# Designing a minibinder against NusB

How can a small helical protein cover a greasy surface while also satisfying the polar groups scattered across it? That is the problem posed by this site on the transcription antitermination protein NusB, where aromatic and aliphatic side chains lie among charged ones on helices and loops.

Target sequence: MTQAVDTKIKFYSSKIRAKRNSRILAIQCIYAYETWLYHLDSVDINQLIIDVASINNFDLFDSTKKDPIDKKYLIHMIKGAIASLKELDHNASLYLAHDWKVERLPKLVKNVIRLGIYELINTNDLDKSIIINEYLDIAKLFNHEGEVGFINTVLDKVSKENL

Starting binder, 64 residues: MDEFEEIFEEFEEEDNKFAIILIKVGLKHISRKLNSGKGDEKLEKLYEQLVELLEKMEERIEEE

This is the structural model for those sequences.
């Protein structure tokens, strides 16, 4: 029983943990950016990334800390997704039930799906099931376990029809 | 519906720890706008309301 934590650590090399942490941070950044842009008319995305990282106790500049971040991956994901939000929402809508719309999704779920789609389209396909599972784990982390099956269905369809 | 009520309703649907992160980010950006002279009374009121909300949410987490 004391090995259960050790087993979880075995699956998370420094590079895997850095990417996992970066995905979590990216989802928070995209959500916060869209929220505060709506309410404040303008938001400095570079400063927002710094703020979100600081609030989560991630150090963007010292990768030897206990919770590493892949800074290049993080910035690529955030800025790529933000530049493509309309296309990401369109792709998500192709796999929703006919009378459902992306804007009806809880905002965290929407952004998990957005970034999941972005990564599946922009990464080689050998890791697609691993990528999908990472985004399902993020939904669980933020108390959206009820939506995990839905997220899996959408991302799985995207991965198989990566058009 | 006023700005604070929209924000409050949005964040009630989220995990408390995540909502706290969103509020803290908002406060930092609002503070910078106010300090640079780009704020108005509505923004100052929103700032105060968000500080109060943050304090209440942080108390809830500490209580259990």
């Amino acid at each position: 029983m004391t090995q259960a934590v050790d087993t979880k650590i075995k699956f998370y090399s420094s590079k895997i943990r850095a990417k996992r942490n970066s995905r979590i941070l990216a989802i928070q950044c995209i959500y916060a950016y869209e929220t505060w842009l709506y309410h404040l008319d303008s938001v400095d995305i570079n400063q927002l990334i710094i703020d979100v990282a600081s609030i989560n106790n991630f150090d963007l500049f010292d990768s030897t800390k206990k919770d590493p971040i892949d800074k290049k991956y993080l910035i690529h994901m955030i800025k790529g997704a933000i530049a493509s939000l309309k296309e990401l929402d369109h792709n998500a809508s192709l796999y929703l039930a006919h009378d459902w719309k992306v804007e009806r999704l809880p905002k965290l779920v929407k952004n998990v799906i957005r970034l999941g789609i972005y990564e599946l389209i922009n990464t080689n396909d050998l890791d697609k099931s691993i990528i999908i599972n990472e985004y399902l784990d993020i939904a669980k982390l933020f108390n959206h376990e009820g939506e995990v099956g839905f997220i899996n269905t959408v991302l799985d369809k995207v991965s198989k029809e990566n058009l | 519906m006023d700005e604070f009520e929209e924000i409050f309703e949005e964040f009630e649907e989220e995990d408390n720890k995540f909502a706290i992160i969103l509020i803290k980010v908002g406060l930092k950006h609002i503070s910078r706008k106010l300090n640079s002279g780009k704020g108005d009374e509505k923004l100052e009121k929103l700032y105060e309301q968000l500080v109060e909300l943050l304090e209440k949410m942080e108390e809830r987490i500490e209580e259990e």

All structures here are computer models, and the binding outcomes are predicted from them rather than measured. Each mutant is made from the best design so far and compared with it. Swaps always refer to the binder.

## 1. I7V + L22I + R32I

What happens when the binder's first and second helices take these three branched side chains?

Prediction: Binding is reduced. V7 still touches target H39 but no longer reaches W36, and I32 gives up the arginine's salt bridge to target D51 and its packing on Q47. I22 keeps the leucine's contacts and adds packing on target W36. The losses probably outweigh that gain, though no swap is tested alone.

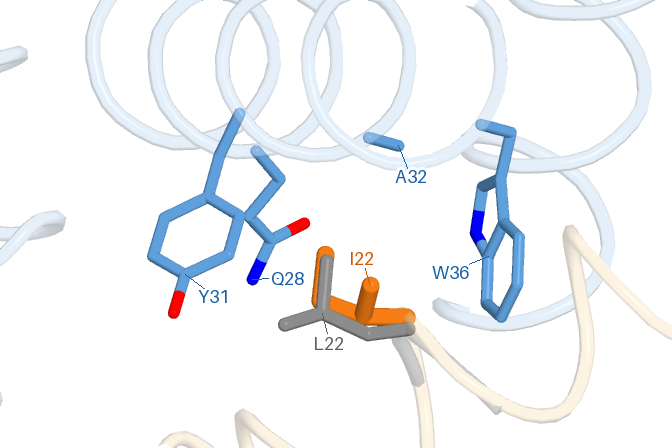
L22I beside target Y31, A32 and W36, with the old side chain gray, the new one orange and target residues blue. These views use one predicted model apiece and draw its polar contacts as dashes; the text goes by what most predictions agree on, which may be fewer bonds.

## 2. E6A + K28N + R32P

How does the binder fare with three fewer charged residues?

Prediction: The swaps are expected to reduce affinity. E6 only grazes the target, so A6 sacrifices little directly. N28 stays against target D51 but loses I55, while P32 loses Q47 and the D51 salt bridge. Removing two positive charges beside an aspartate is a plausible cost, and proline may also disturb the second helix.

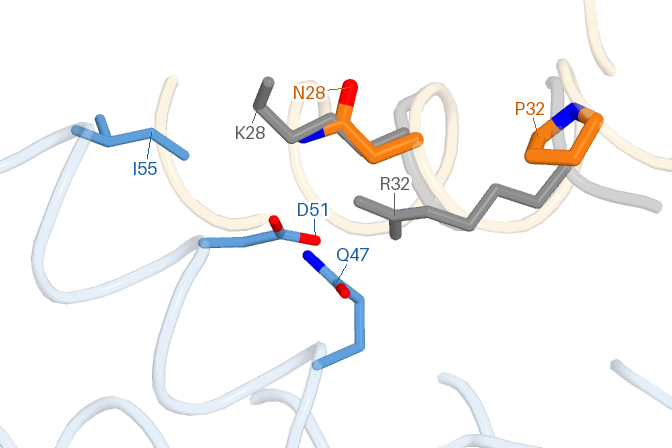
K28N and R32P with target Q47, D51 and I55.

## 3. F11Y + D15E

What follows from adding a hydroxyl in the first helix and lengthening an acid in the next loop?

Prediction: Modelled binding is reduced. F11 rests on target T35 and W36, whereas Y11 merely brushes T35. D15 packs on target F142 and hydrogen-bonds to N143; E15 exchanges these partners for L108 and H144. Binder E14 also loses its contacts with target Y31. Even conservative swaps can rearrange a patch, and either could be responsible.

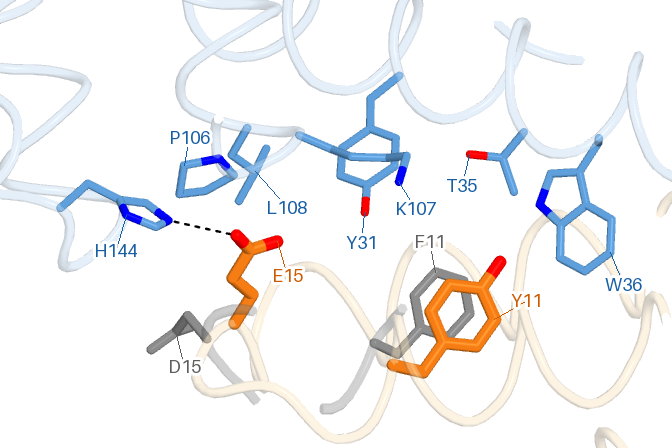
F11Y and D15E with target Y31, T35, W36, L108 and H144.

## 4. E10D + V25K

What is the effect of a shorter acid in the first helix and a lysine in the second?

Prediction: Expected affinity falls sharply, and the mutant cannot be placed reliably on NusB, so its contacts are unknown. E10 hydrogen-bonds to target Y31 and T35 and forms a salt bridge with K107, partners that aspartate may struggle to reach. V25 lies against target L48 and V52, where burying a charge would probably be costly.

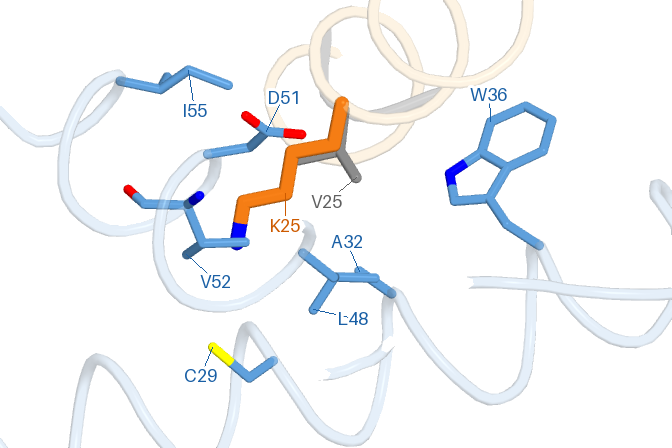
V25K laid onto the earlier design's pose, near target A32, W36, L48 and V52.

## 5. G26L + K28N + R32K

How do these three swaps along the second helix affect binding?

Prediction: Binding is greatly reduced, with no trustworthy model of the complex. G26 lies just within reach of target W36, so leucine might crowd that spot. N28 removes a charge beside target D51, and K32 offers that acid fewer hydrogen-bond donors than arginine does. These explanations remain conjecture.

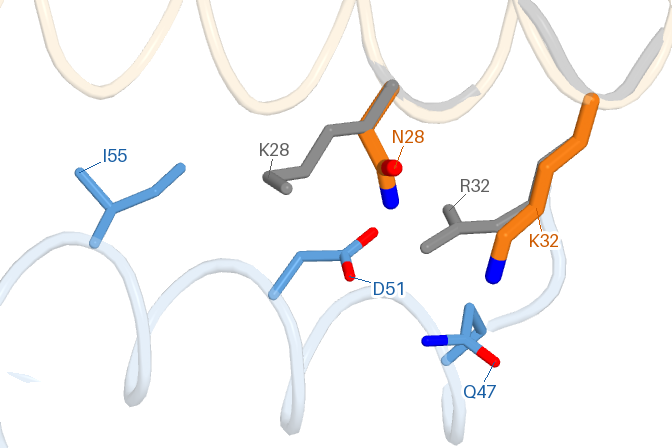
K28N and R32K laid onto the earlier design's pose, near target Q47, D51 and I55.

## 6. K28R + H29L

What do neighboring arginine and leucine residues do in the second helix?

Prediction: The pair is expected to enhance affinity. R28 retains the lysine's packing on target D51 and I55 and adds a salt bridge to D51. H29 touches target V43, Q47 and L48 and hydrogen-bonds to D51; L29 instead settles against W36, L40 and V43. This suggests a useful division of labor, with arginine serving the acid and leucine the nonpolar patch. Both swaps are carried forward.

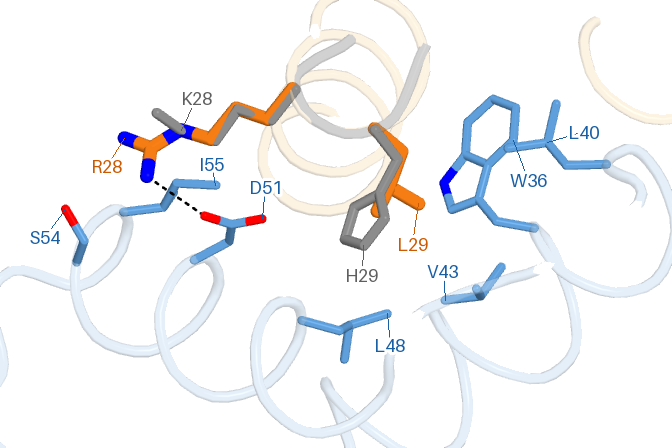
K28R and H29L with target W36, L40, V43, D51 and I55.

## 7. F11I + R32W

What if the first helix gives up an aromatic ring and the second acquires one?

Prediction: Computed affinity drops. Neither new side chain keeps steady contact with NusB: position 11 loses target W36, and position 32 loses Q47 and the D51 salt bridge. New hydrogen bonds from binder E6 and E10 to target Y38 and T35 apparently do not compensate.

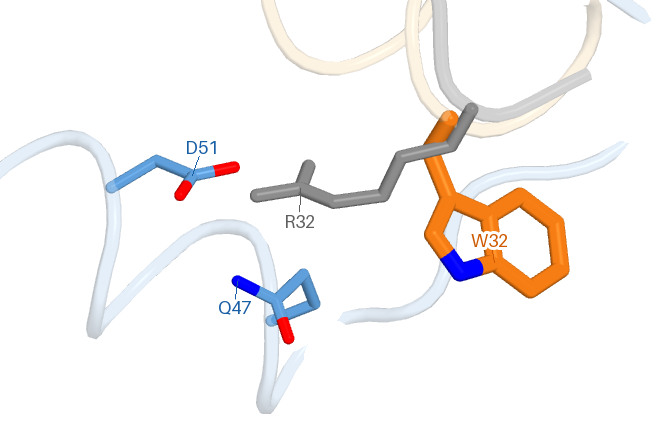
R32W with target Q47 and D51.

## 8. L22A

What comes of trimming this second-helix leucine to a methyl group?

Prediction: Binding is improved. A22 still packs on target Y31 and A32 and preserves the backbone hydrogen bond to W36. Elsewhere, binder F11 gains target T35, F18 gains I27, and E14 bonds to the backbone of K107, although E10 and E14 lose hydrogen bonds to Y31. The smaller residue may let its neighbors seat better. L22A joins the best design so far.

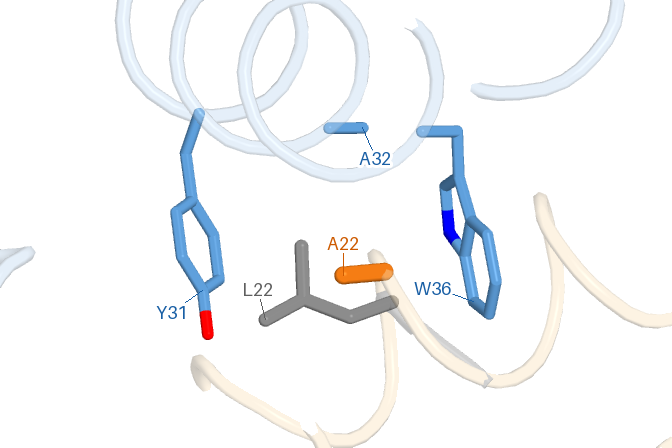
L22A with target Y31, A32 and W36.

## 9. I7T + F11L + K17P

How does the binder respond to two smaller first-helix residues and a proline early in the second helix?

Prediction: The mutant is expected to bind less tightly. I7 spans target T35, W36 and H39, but T7 reaches only H39, albeit with a hydrogen bond. L11 keeps target T35 and W36, and P17 keeps F142. Binder D15 loses its hydrogen bond to target N143. Thinner nonpolar coverage or an altered backbone could explain the decline.

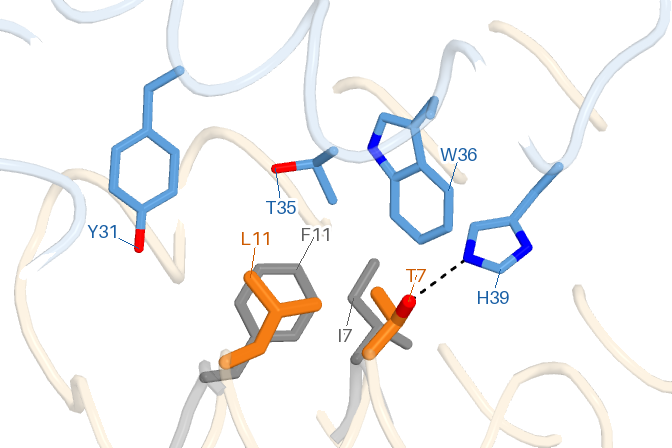
I7T and F11L with target Y31, T35, W36 and H39.

## 10. I21V + I23V + K33I

What results from two valines and an isoleucine in the second helix?

Prediction: Modelled binding is improved. V21 keeps target Q28 and V52 and adds I55, perhaps because its compact shape fits better. Position 23 has no lasting target contact before or after, and I33 gives up the lysine's packing on target L40. These modest changes do not clearly explain the gain or single out one swap. All three are kept.

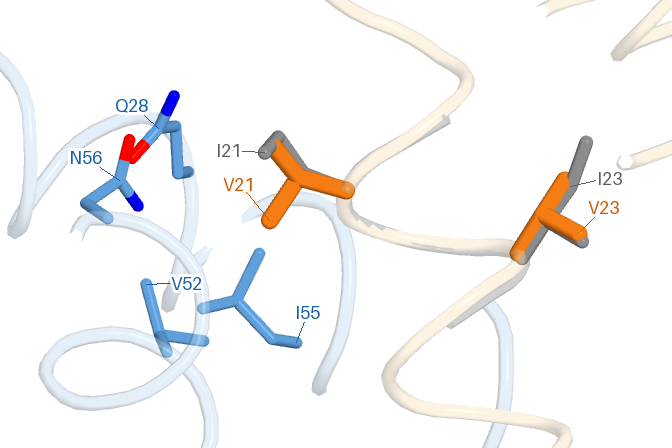
I21V and I23V with target Q28, V52, I55 and N56.

## 11. F11L + E14L + F18M

What happens with flexible nonpolar residues in and around the binder's first loop?

Prediction: A large reduction in affinity is expected. F11 covers target Y31, T35 and W36, while L11 only skims Y31. L14 packs on Y31 but cannot reproduce the glutamate's hydrogen bonds to target H144 and the backbone of K107 and L108. M18 retains target Q28, L108 and F142, yet loses I27, Y31 and K107. Hydrophobicity alone seems a poor substitute for ring shape and polar pairing.

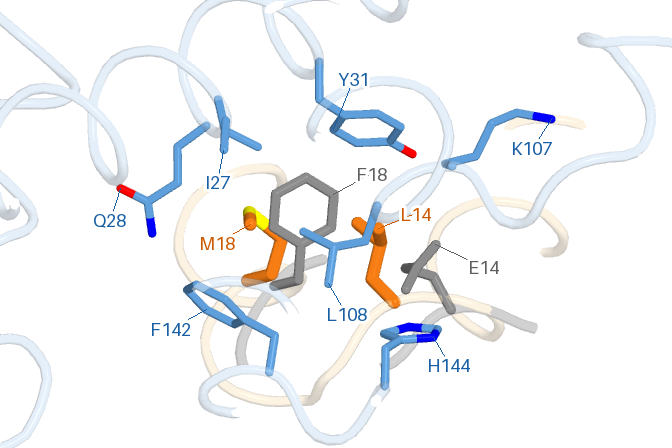
E14L and F18M with target I27, Y31, K107, L108, F142 and H144.

## 12. F18D + R28E + L29V

How do two acids and a valine in the second helix change the outcome?

Prediction: Binding is reduced. D18 touches target L108 and hydrogen-bonds to H144, but abandons most of the surface the ring covered. E28 sets a negative charge beside target D51, replacing a salt bridge with likely repulsion, and loses the arginine's hydrogen bond to S54. V29 keeps target L40 but loses W36 and V43. Each swap could contribute.

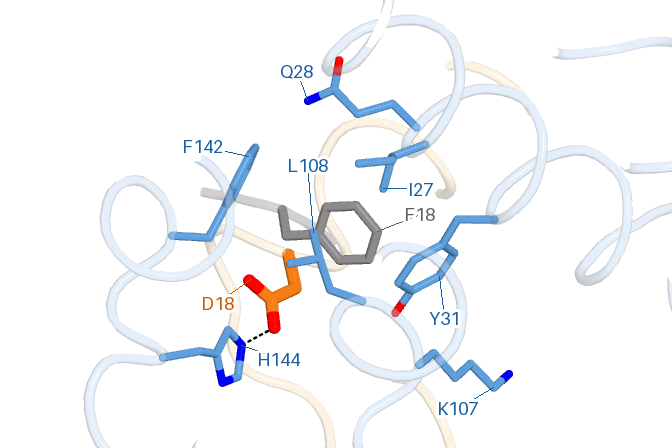
F18D with target I27, Q28, Y31, L108, F142 and H144.

## 13. K17N

What does a neutral amide do in place of this lysine early in the second helix?

Prediction: Binding is essentially unchanged. N17 packs on target F142 as K17 does, suggesting that this contact needs no positive charge. Binder F4 loses target H39 with little apparent consequence. The best design so far keeps K17.

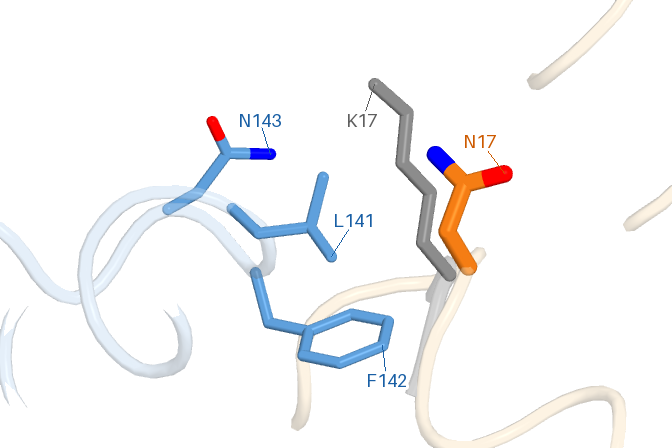
K17N with target L141, F142 and N143.

## 14. F4L + V25K + L43E

What is the effect of one swap in each of the three helices?

Prediction: Computed binding is severely reduced, and the mutant's position on NusB is too uncertain to assign contacts. Beforehand, F4 packs on target H39, V25 packs on A32 and L48, and L43 has only marginal contact with L40. Both mutants carrying V25K fare this way, which casts suspicion on a buried lysine, although both carry other swaps.

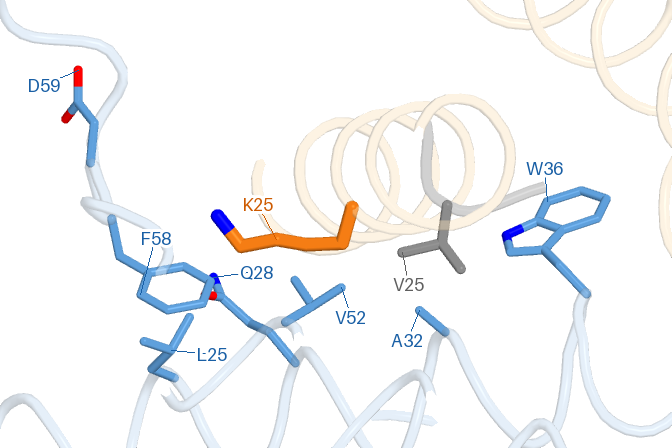
V25K with target Q28, A32, W36 and V52.

## 15. E14D

What happens when this loop acid is shortened by one carbon?

Prediction: The swap is expected to reduce affinity. D14 retains the hydrogen bonds to target H144 and the backbone of K107 and L108, and even adds packing on P106, K107 and L108. The contacts do not account for the result. Possibly the shorter side chain makes the same bonds with more strain.

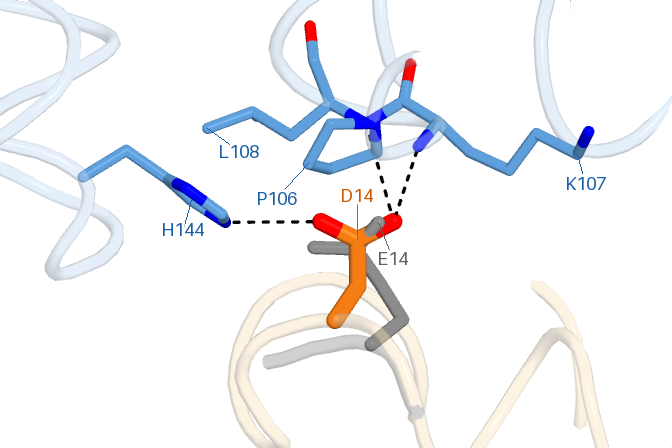
E14D with target P106, K107, L108 and H144.

## 16. I7L + L29Q

How does the binder fare with leucine in the first helix and glutamine in the second?

Prediction: Expected affinity stays about level. L7 keeps target W36 and H39 but loses T35. Q29 exchanges the leucine's packing for glancing contacts with target W36, L40, V43, L48 and D51. Close nonpolar packing at position 29 thus seems dispensable, at least alongside L7. Neither swap is retained.

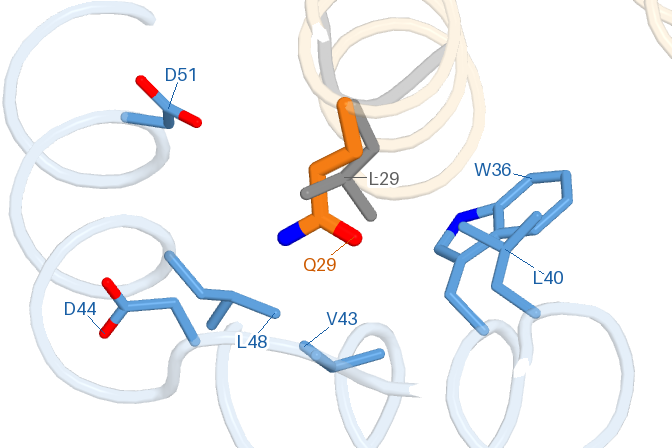
L29Q with target W36, L40, V43, L48 and D51.

## What NusB wants from a binder

The best design overall is mutant 10, which carries I21V + L22A + I23V + K28R + H29L + K33I. Its modelled interface is confident, and its predicted binding is greatly improved over the start.

Final sequence: MDEFEEIFEEFEEEDNKFAIVAVKVGLRLISRILNSGKGDEKLEKLYEQLVELLEKMEERIEEE

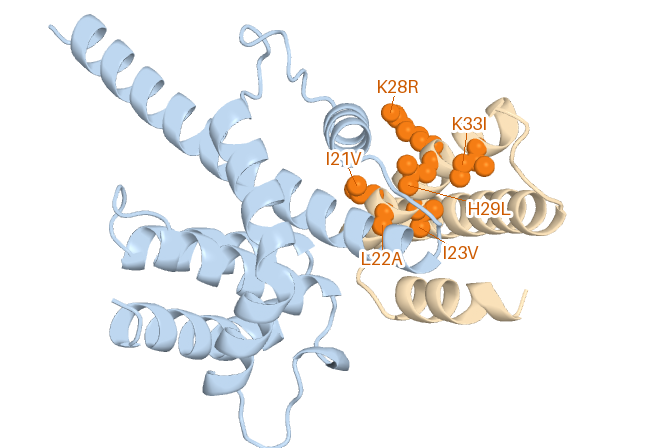
The final complex, with the target pale blue, the binder pale orange and side chains that differ from the start as orange spheres.

The predictions favor a nonpolar core of carefully sized side chains. Binder F11 covers target Y31, T35 and W36, while F18 spreads across I27, Q28, Y31, K107, L108 and F142. Isoleucine or leucine suits position 7, beside target W36 and H39. Compact residues suit the middle of the second helix: alanine at 22 against target Y31 and A32, with valines at 21 and 25 facing V52, I55 and L48.

Around this core, the models favor matched polar partners. Binder E14 bonds to target H144 and the backbone of K107 and L108, D15 bonds to N143, and arginines at 28 and 32 pair with D51. Positions 17 and 29 appear more tolerant.

The predictions argue against shortening E14, and against lysine at 25, an acid beside target D51, or replacing F11, F18 or R32. Only the preferences for A22 and E14 rest on single swaps; the others are inferred from swaps made together.